Side-chain substitutions in a minibinder against CGI-121

The target is the kinase binding protein CGI-121 from Methanospirillum. Its site is mostly helical, with hydrophobic side chains lying among acidic and basic ones, and includes the end of the chain.

Target sequence: MKNDAIQSEVHQVRFHVTENKDFLQKLRALGKKSKCSLICVDRNSVAGRRHVEAALHFAFRSFKSDSPISRSLEVESLLYAAGTRQTGLIGPFGVKPGENECYLCLIPPSDEAEKELHEFMDFVDHENWEEISSEKLQCLQKLFGISENELQITGIERITDLVLERVALLNINR

Starting binder, 79 residues: MGLEELLEKARRVFARYARGFTPELRRELEEIQDDAIEVRKRTGDNAKAYEVFKEFLSKAKRIDPDLYHDAVETIIEYG

Structure prediction before any mutation:
């Protein structure tokens, strides 16, 4: 079997955004210079690292199979992270004006890009972003349409699996 | 990898759990999975096959959350 594994690196970062458009242009320009895709996924809108990794995997595979929903790996990754085909619905999953906490994804990994990213991002990989507070749980339920009954059936500790099933559905049904 | 192969991998993952189930429950879960595979083979339609497979996922959620977790991971890893 051929290796379909994506070559990626995922970091936990904090940074400030004054204007989304300017920031995204800066990120795109850096990615172009460094020959990598740079994607920021909002920490509070995803279930955790595994959720981000699944989204990147599906987005990369979609482009490898020449069947993407969108025109860029960056947008495609956010579509899969959000479990939607509608680009108008991915705003909550991306960068926002003000203070941001994101999973920063590099595809493929790039030392050059990472060095430049350190100039305006605080890398906080040591922090535990896998814990899901009750507030975040409610947010995930709202974003992914997960009912209280479904949570009671599986248990709260399985919220990540419930979210991931929805993300996988987008890939199967595209 | 096509959906048929993915569903067959999920079937093998299920096999690791089957001893823990009553014969009746085991057969029920096996039939749902085999039905999903057959729908995919017969129609070539991912959505139809997945609709059948969702019944398996729904039952797994209730019966054995670890099986559900492994099934979801199989879909992600090989989908």
């Amino acid at each position: 079997m051929k290796n379909d594994a994506i070559q990626s690196e995922v970091h936990q970062v904090r940074f400030h955004v004054t204007e989304n458009k300017d920031f995204l242009q800066k990120l795109r320009a850096l990615g172009k210079k460094s020959k990598c895709s740079l994607i920021c996924v909002d920490r509070n809108s995803v279930a955790g690292r595994r959720h981000v990794e699944a989204a990147l995997h599906f987005a990369f595979r979609s482009f490898k199979s020449d069947s993407p929903i969108s025109r860029s790996l960056e947008v495609e990754s956010l579509l899969y992270a959000a479990g939607t085909r509608q680009t108008g619905l991915i705003g909550p999953f991306g960068v926002k004006p003000g203070e941001n906490e994101c999973y920063l994804c590099l595809i493929p990994p790039s030392d050059e890009a990472e060095k430049e990213l350190h100039e305006f991002m605080d890398f906080v990989d040591h922090e535990n972003w896998e814990e899901i507070s009750s507030e975040k749980l409610q947010c995930l339920q709202k974003l992914f349409g997960i009912s209280e009954n479904e949570l009671q059936i599986t248990g709260i500790e399985r919220i990540t699996d419930l979210v991931l099933e929805r993300v996988a559905l987008l890939n199967i049904n595209r | 990898m096509g959906l048929e192969e993915l569903l067959e991998k999920a079937r093998r993952v299920f096999a690791r759990y089957a001893r823990g189930f009553t014969p009746e429950l085991r057969r029920e879960l096996e039939e749902i999975q085999d039905d999903a595979i057959e729908v995919r083979k017969r129609t070539g339609d991912n959505a139809k096959a997945y609709e059948v497979f969702k019944e398996f996922l729904s039952k797994a959620k209730r019966i054995d959350p670890d099986l559900y977790h492994d099934a979801v991971e199989t879909i992600i890893e090989y989908g």

All structures and effects described here are computational predictions for the binding interface, not measurements. Each step alters the baseline, the best design so far, and is compared with it. Substitutions are always in the binder.

The first step is A47→M + Y50→H, in helix 3. A47 only grazes target N173, while Y50 rests on target L169 and I172. The pair is predicted to weaken binding and is dropped. M47 and H50 both pack against target N173, and H50 keeps the tyrosine's partners. These added contacts do not explain the decline, and neither substitution can be singled out.

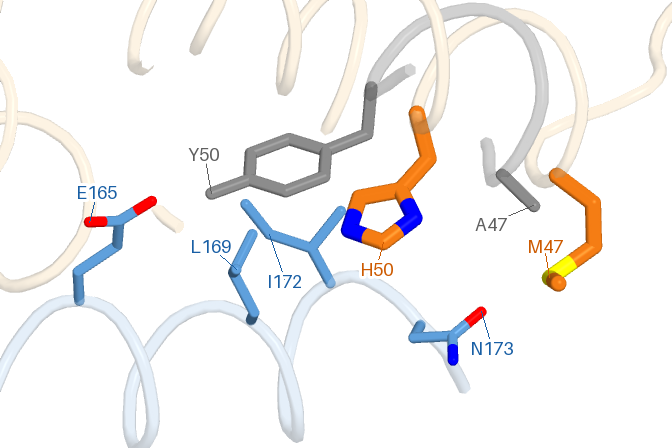
A47→M + Y50→H beside target L169, I172 and N173, with old side chains gray, new ones orange and target residues blue. Dashes in these pictures mark polar contacts in a single prediction; the text goes by what most predictions agree on, which may be fewer bonds.

Y50→W enlarges the same ring over target L169 and I172. Predicted binding is steady, and the tyrosine stays. Tryptophan reaches the same residues, so its extra surface apparently adds little.

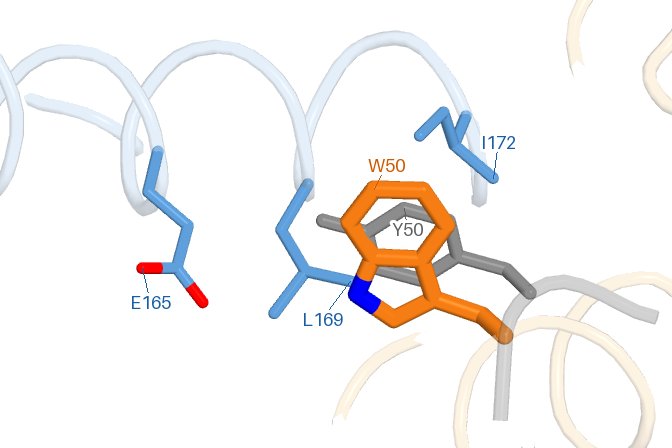
Y50→W beside target E165, L169 and I172.

In helix 4, E73→Q neutralizes a glutamate that forms a salt bridge with target R50 but lies near the like charge of target D161. The computed effect is negligible, and the baseline stands. Q73 hydrogen-bonds to target R50, which, with relief of the repulsion, may offset the lost salt bridge.

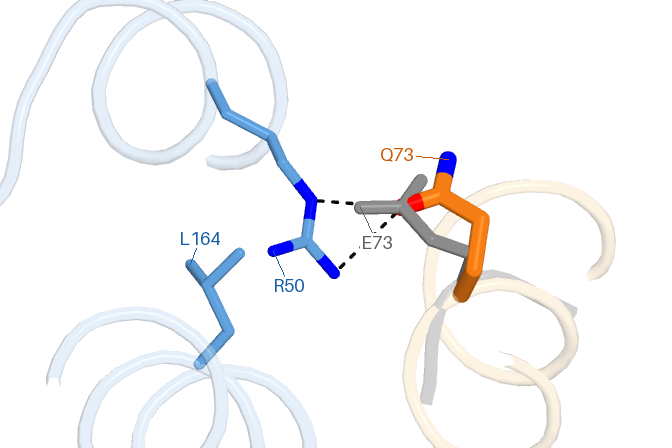
E73→Q near target R50 and L164.

R62→A shortens a helix 3 side chain that packs against target I153. It leaves predicted binding essentially unchanged and is not adopted. Alanine makes only marginal contact there, and the backbone of binder I76 loses a hydrogen bond to target H57. Neither interaction seems to contribute much.

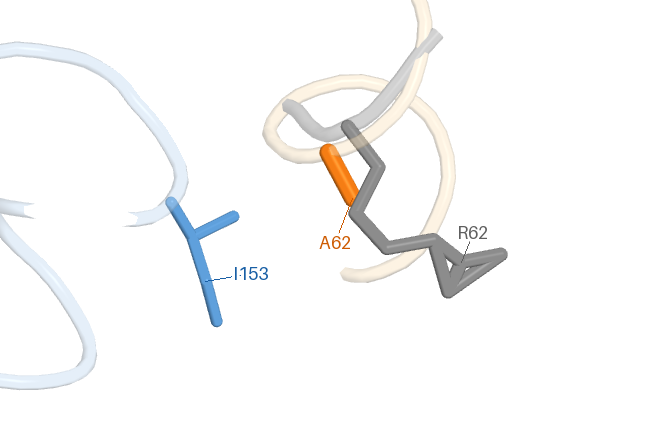
R62→A next to target I153.

P65→M replaces a helix 4 proline lying against target R158. Modelled binding is lower, so the proline remains. Methionine touches target T154 as well as R158, while the bond from binder I76 to target H57 again disappears. Since that loss was tolerated before, a likelier cause is removal of the rigid proline, which suits the start of a helix.

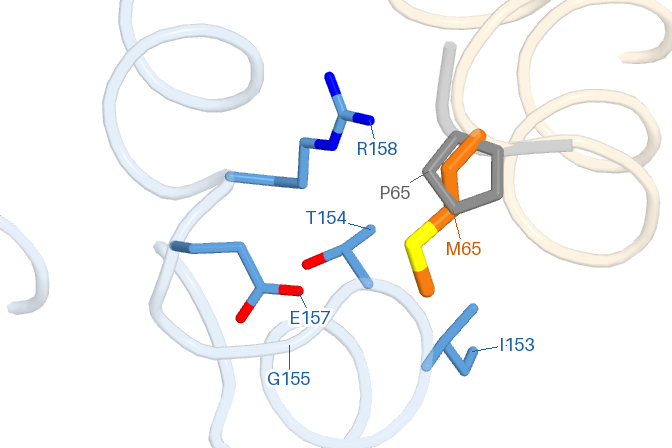
P65→M near target I153, T154 and R158.

E73→L puts a hydrophobic residue in place of the glutamate paired with target R50. The prediction is unfavorable, and the substitution is discarded. Leucine merely packs against the arginine, and amid other shifts binder Y68 loses its packing on target E165. Together with the glutamine result, this suggests that target R50 prefers a polar partner, charged or not.

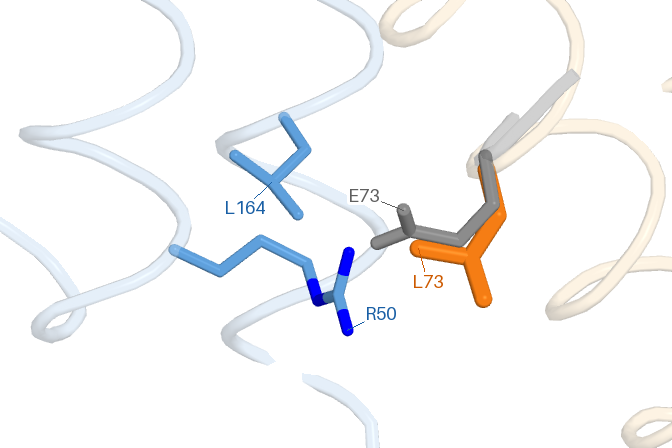
E73→L near target R50 and L164.

The next step is F53→L + E77→R. F53, in helix 3, has no consistent target contact, and E77, in helix 4, only brushes target R50 and H57. The pair is predicted to strengthen binding and becomes the baseline. L53 packs against target I172, while R77 makes no lasting contact. Binder L6, Y50 and K54 gain contacts with target I172, N173 and L169, respectively, although Y68 and I76 lose some of theirs. Leucine may let helix 3 settle against the hydrophobic end of the site, but its share of the gain is not isolated.

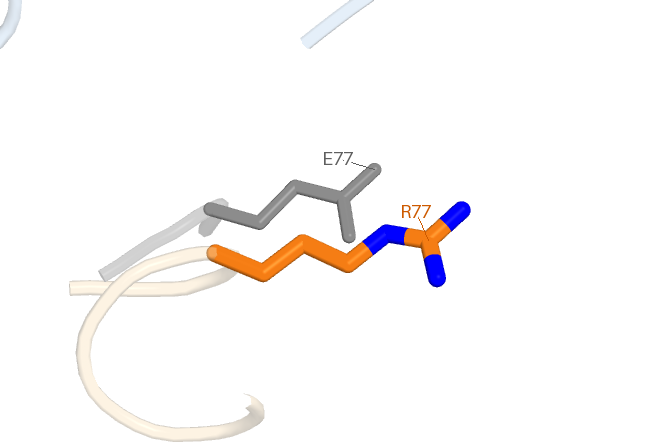
E77→R, with no target residue close enough to be drawn.

K61→E reverses a charge in helix 3. The lysine forms salt bridges with target E150 and E165 and packs against target I153, T154 and L162, with target R166 nearby. Predicted binding is far lower, and the lysine is retained. The variant cannot be placed on the target with confidence, plausibly because a carboxylate between the target's glutamates turns attraction into repulsion.

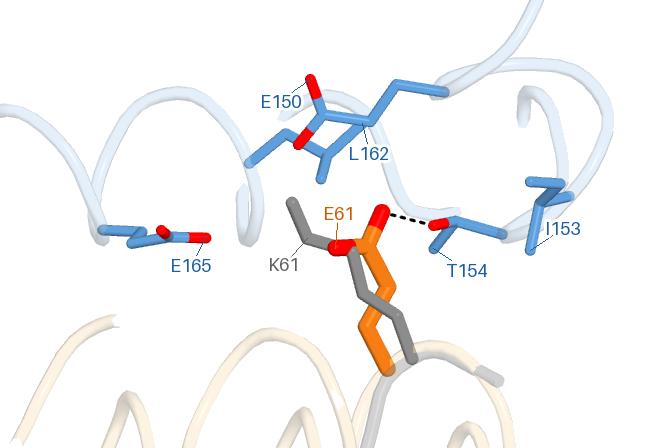
K61→E among target E150, I153, T154, L162 and E165.

L53→G + Y78→M alters the leucine on target I172 and a helix 4 tyrosine with no stable target contact. The computed effect is strongly unfavorable, and neither is kept. G53 scarcely reaches target L169, and M78 stays out of contact. Binder I75 and I76 gain packing, but L6 leaves target I172, and the backbones of binder P65 and G79 lose hydrogen bonds to target R158 and R61. Glycine removes a hydrophobic contact and may destabilize the helix, though M78 could also contribute.

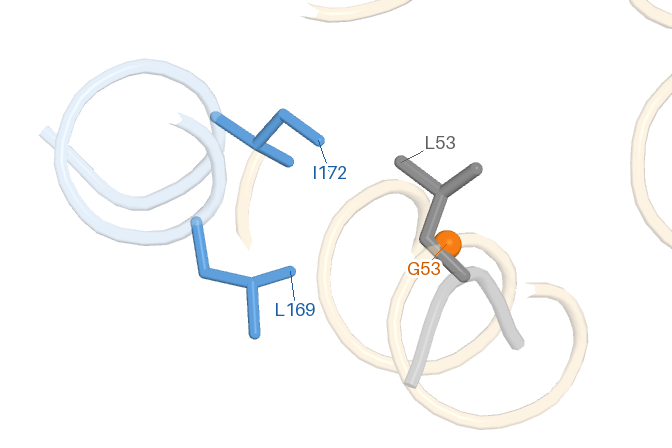
L53→G near target L169 and I172.

In R62→L + Y68→K, the arginine lightly touches target I153. The tyrosine, in helix 4, packs against target T154, D161 and L162 and hydrogen-bonds to target E165 and the D161 backbone. The pair is predicted to weaken binding sharply and is set aside. No reliable bound arrangement emerges. Because position 62 tolerated alanine, losing Y68 is the more probable cause, although the two are not separated. Lysine complements the nearby acids in charge but lacks the ring's broad packing surface.

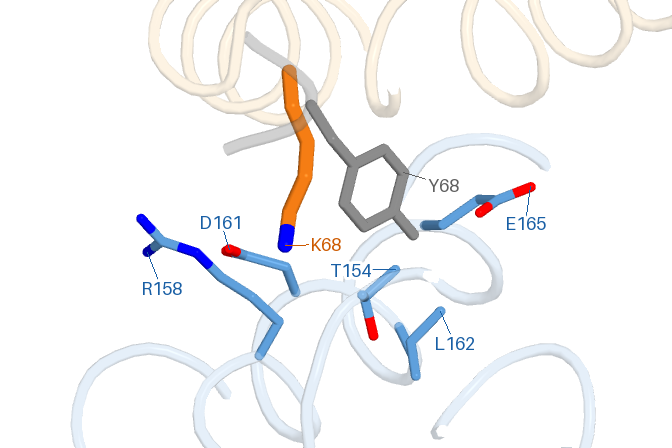
Y68→K laid onto the earlier design's pose, near target T154, R158, D161, L162 and E165.

Y50→E places an acid where the tyrosine now lies against target L169 and N173. Predicted binding is higher, and E50 joins the baseline. Glutamate keeps this packing and adds a hydrogen bond to target N173. Binder R40, in helix 2, now packs on target I172 and hydrogen-bonds to the backbone of target N171 and I172, while binder L6 and P65 each lose contact or bonding. The smaller, negative side chain may make room for R40 and help position it.

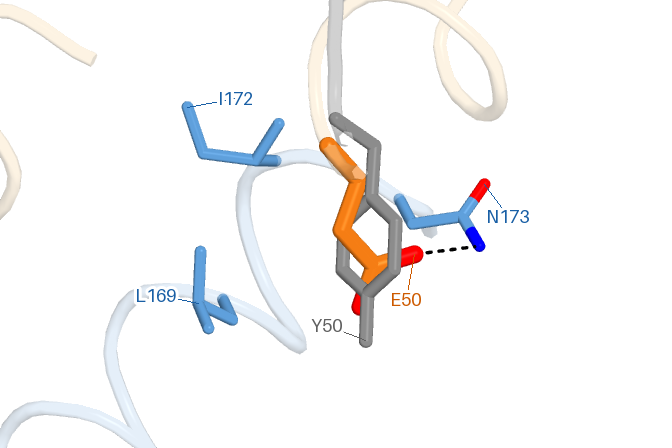
Y50→E beside target L169, I172 and N173.

Q33→V changes a helix 2 residue with no regular target contact. The prediction is favorable, and V33 is carried forward. Valine makes no regular contact either, and binder N46, L57 and Y68 each give up some packing. The contacts do not account for the gain, which may arise within the binder.

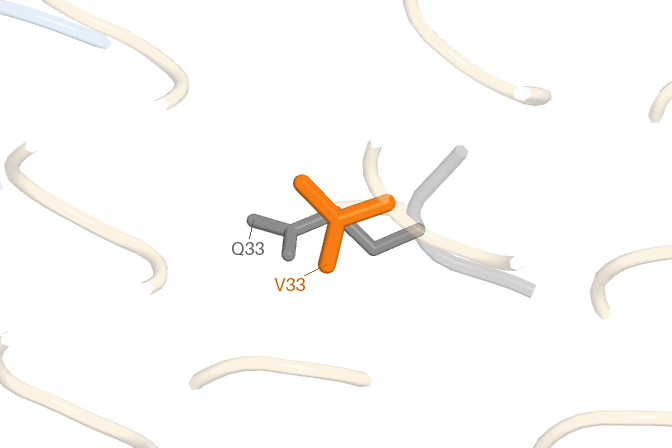
Q33→V, with no target residue close enough to be drawn.

K61→F substitutes an aromatic ring for the lysine bridging target E150 and E165. It is predicted to weaken binding greatly and is rejected. Phenylalanine packs against target E150, I153, T154 and L162 but forms no salt bridge, and binder R62 loses target I153. As with glutamate, the result points to a need for positive charge, for which packing does not compensate.

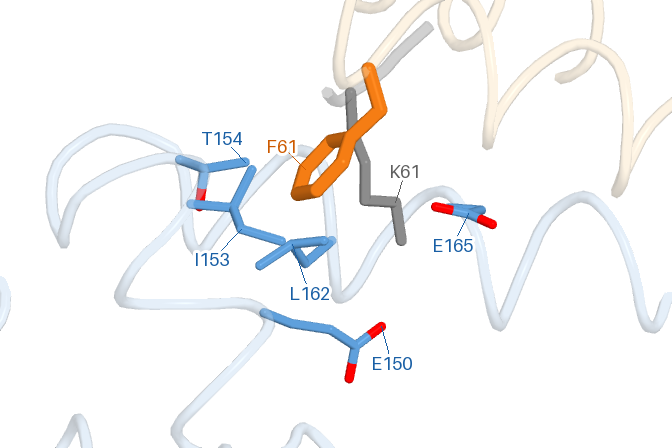
K61→F among target E150, I153, T154, L162 and E165.

R40→L replaces the arginine that hydrogen-bonds to the backbone of target N171 and I172, packs on the latter and sits near the like charge of target R174. Modelled binding is lower, so the arginine stays. Leucine preserves only the packing. The hydrogen bonds evidently outweigh any repulsion from target R174.

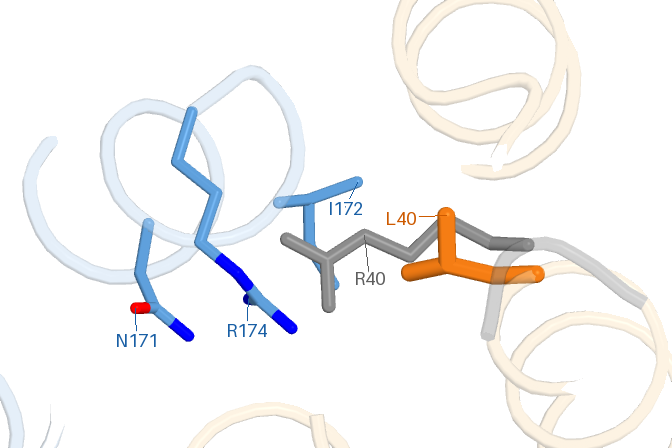
R40→L near target N171, I172 and R174.

E50→F restores a ring where glutamate packs on target L169 and N173 and hydrogen-bonds to the latter. The computed effect is markedly unfavorable, and E50 is kept. Phenylalanine packs against target L169, I172 and N173, and binder L6 returns to I172. However, the hydrogen bond from position 50 is lost, along with the binder R40 contacts. This supports the inference that glutamate helps partly by bringing R40 to the target.

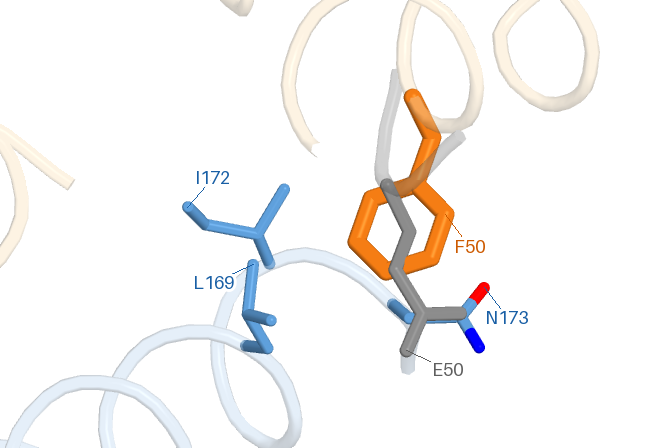
E50→F beside target L169, I172 and N173.

The best design overall carries Q33→V + Y50→E + F53→L + E77→R. Its interface is modelled with confidence, and its predicted binding is far better than that of the starting design.

Final sequence: MGLEELLEKARRVFARYARGFTPELRRELEEIVDDAIEVRKRTGDNAKAEEVLKEFLSKAKRIDPDLYHDAVETIIRYG

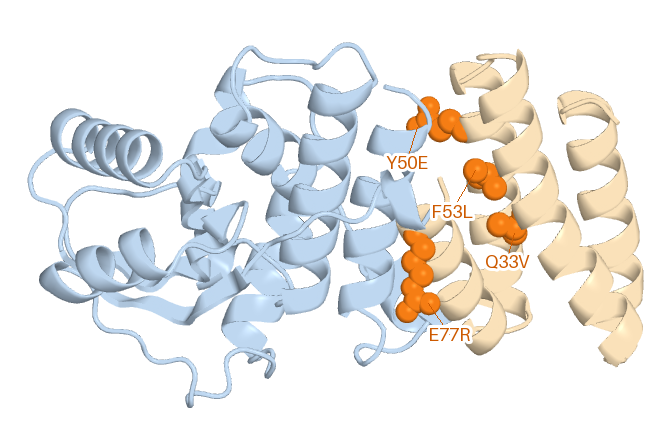
The whole final complex, with the target pale blue, the binder pale orange and side chains that differ from the start as orange spheres.

The predictions favor a positive side chain at binder position 61, between target E150 and E165. At the end of the target chain they favor glutamate at binder 50, hydrogen-bonded to N173, with binder R40 bonded to the backbone of N171 and I172. Paired substitutions suggest, less firmly, leucine at 53 against target I172 and tyrosine at 68 for both packing and hydrogen bonding. Proline is preferred to methionine at 65, and valine to glutamine at 33, while 62 tolerates alanine and 73 accepts glutamate or glutamine. Binder L57, V72, I75 and I76 supply further hydrophobic packing, and D66 and H69 meet target R158 and D161, but these positions are untested. The choices to avoid are an acid or a ring at 61, a ring in place of E50, leucine at 40 or 73, and probably glycine at 53 or lysine at 68. On this target, trading a well-placed polar interaction for hydrophobic contact is consistently predicted to cost binding.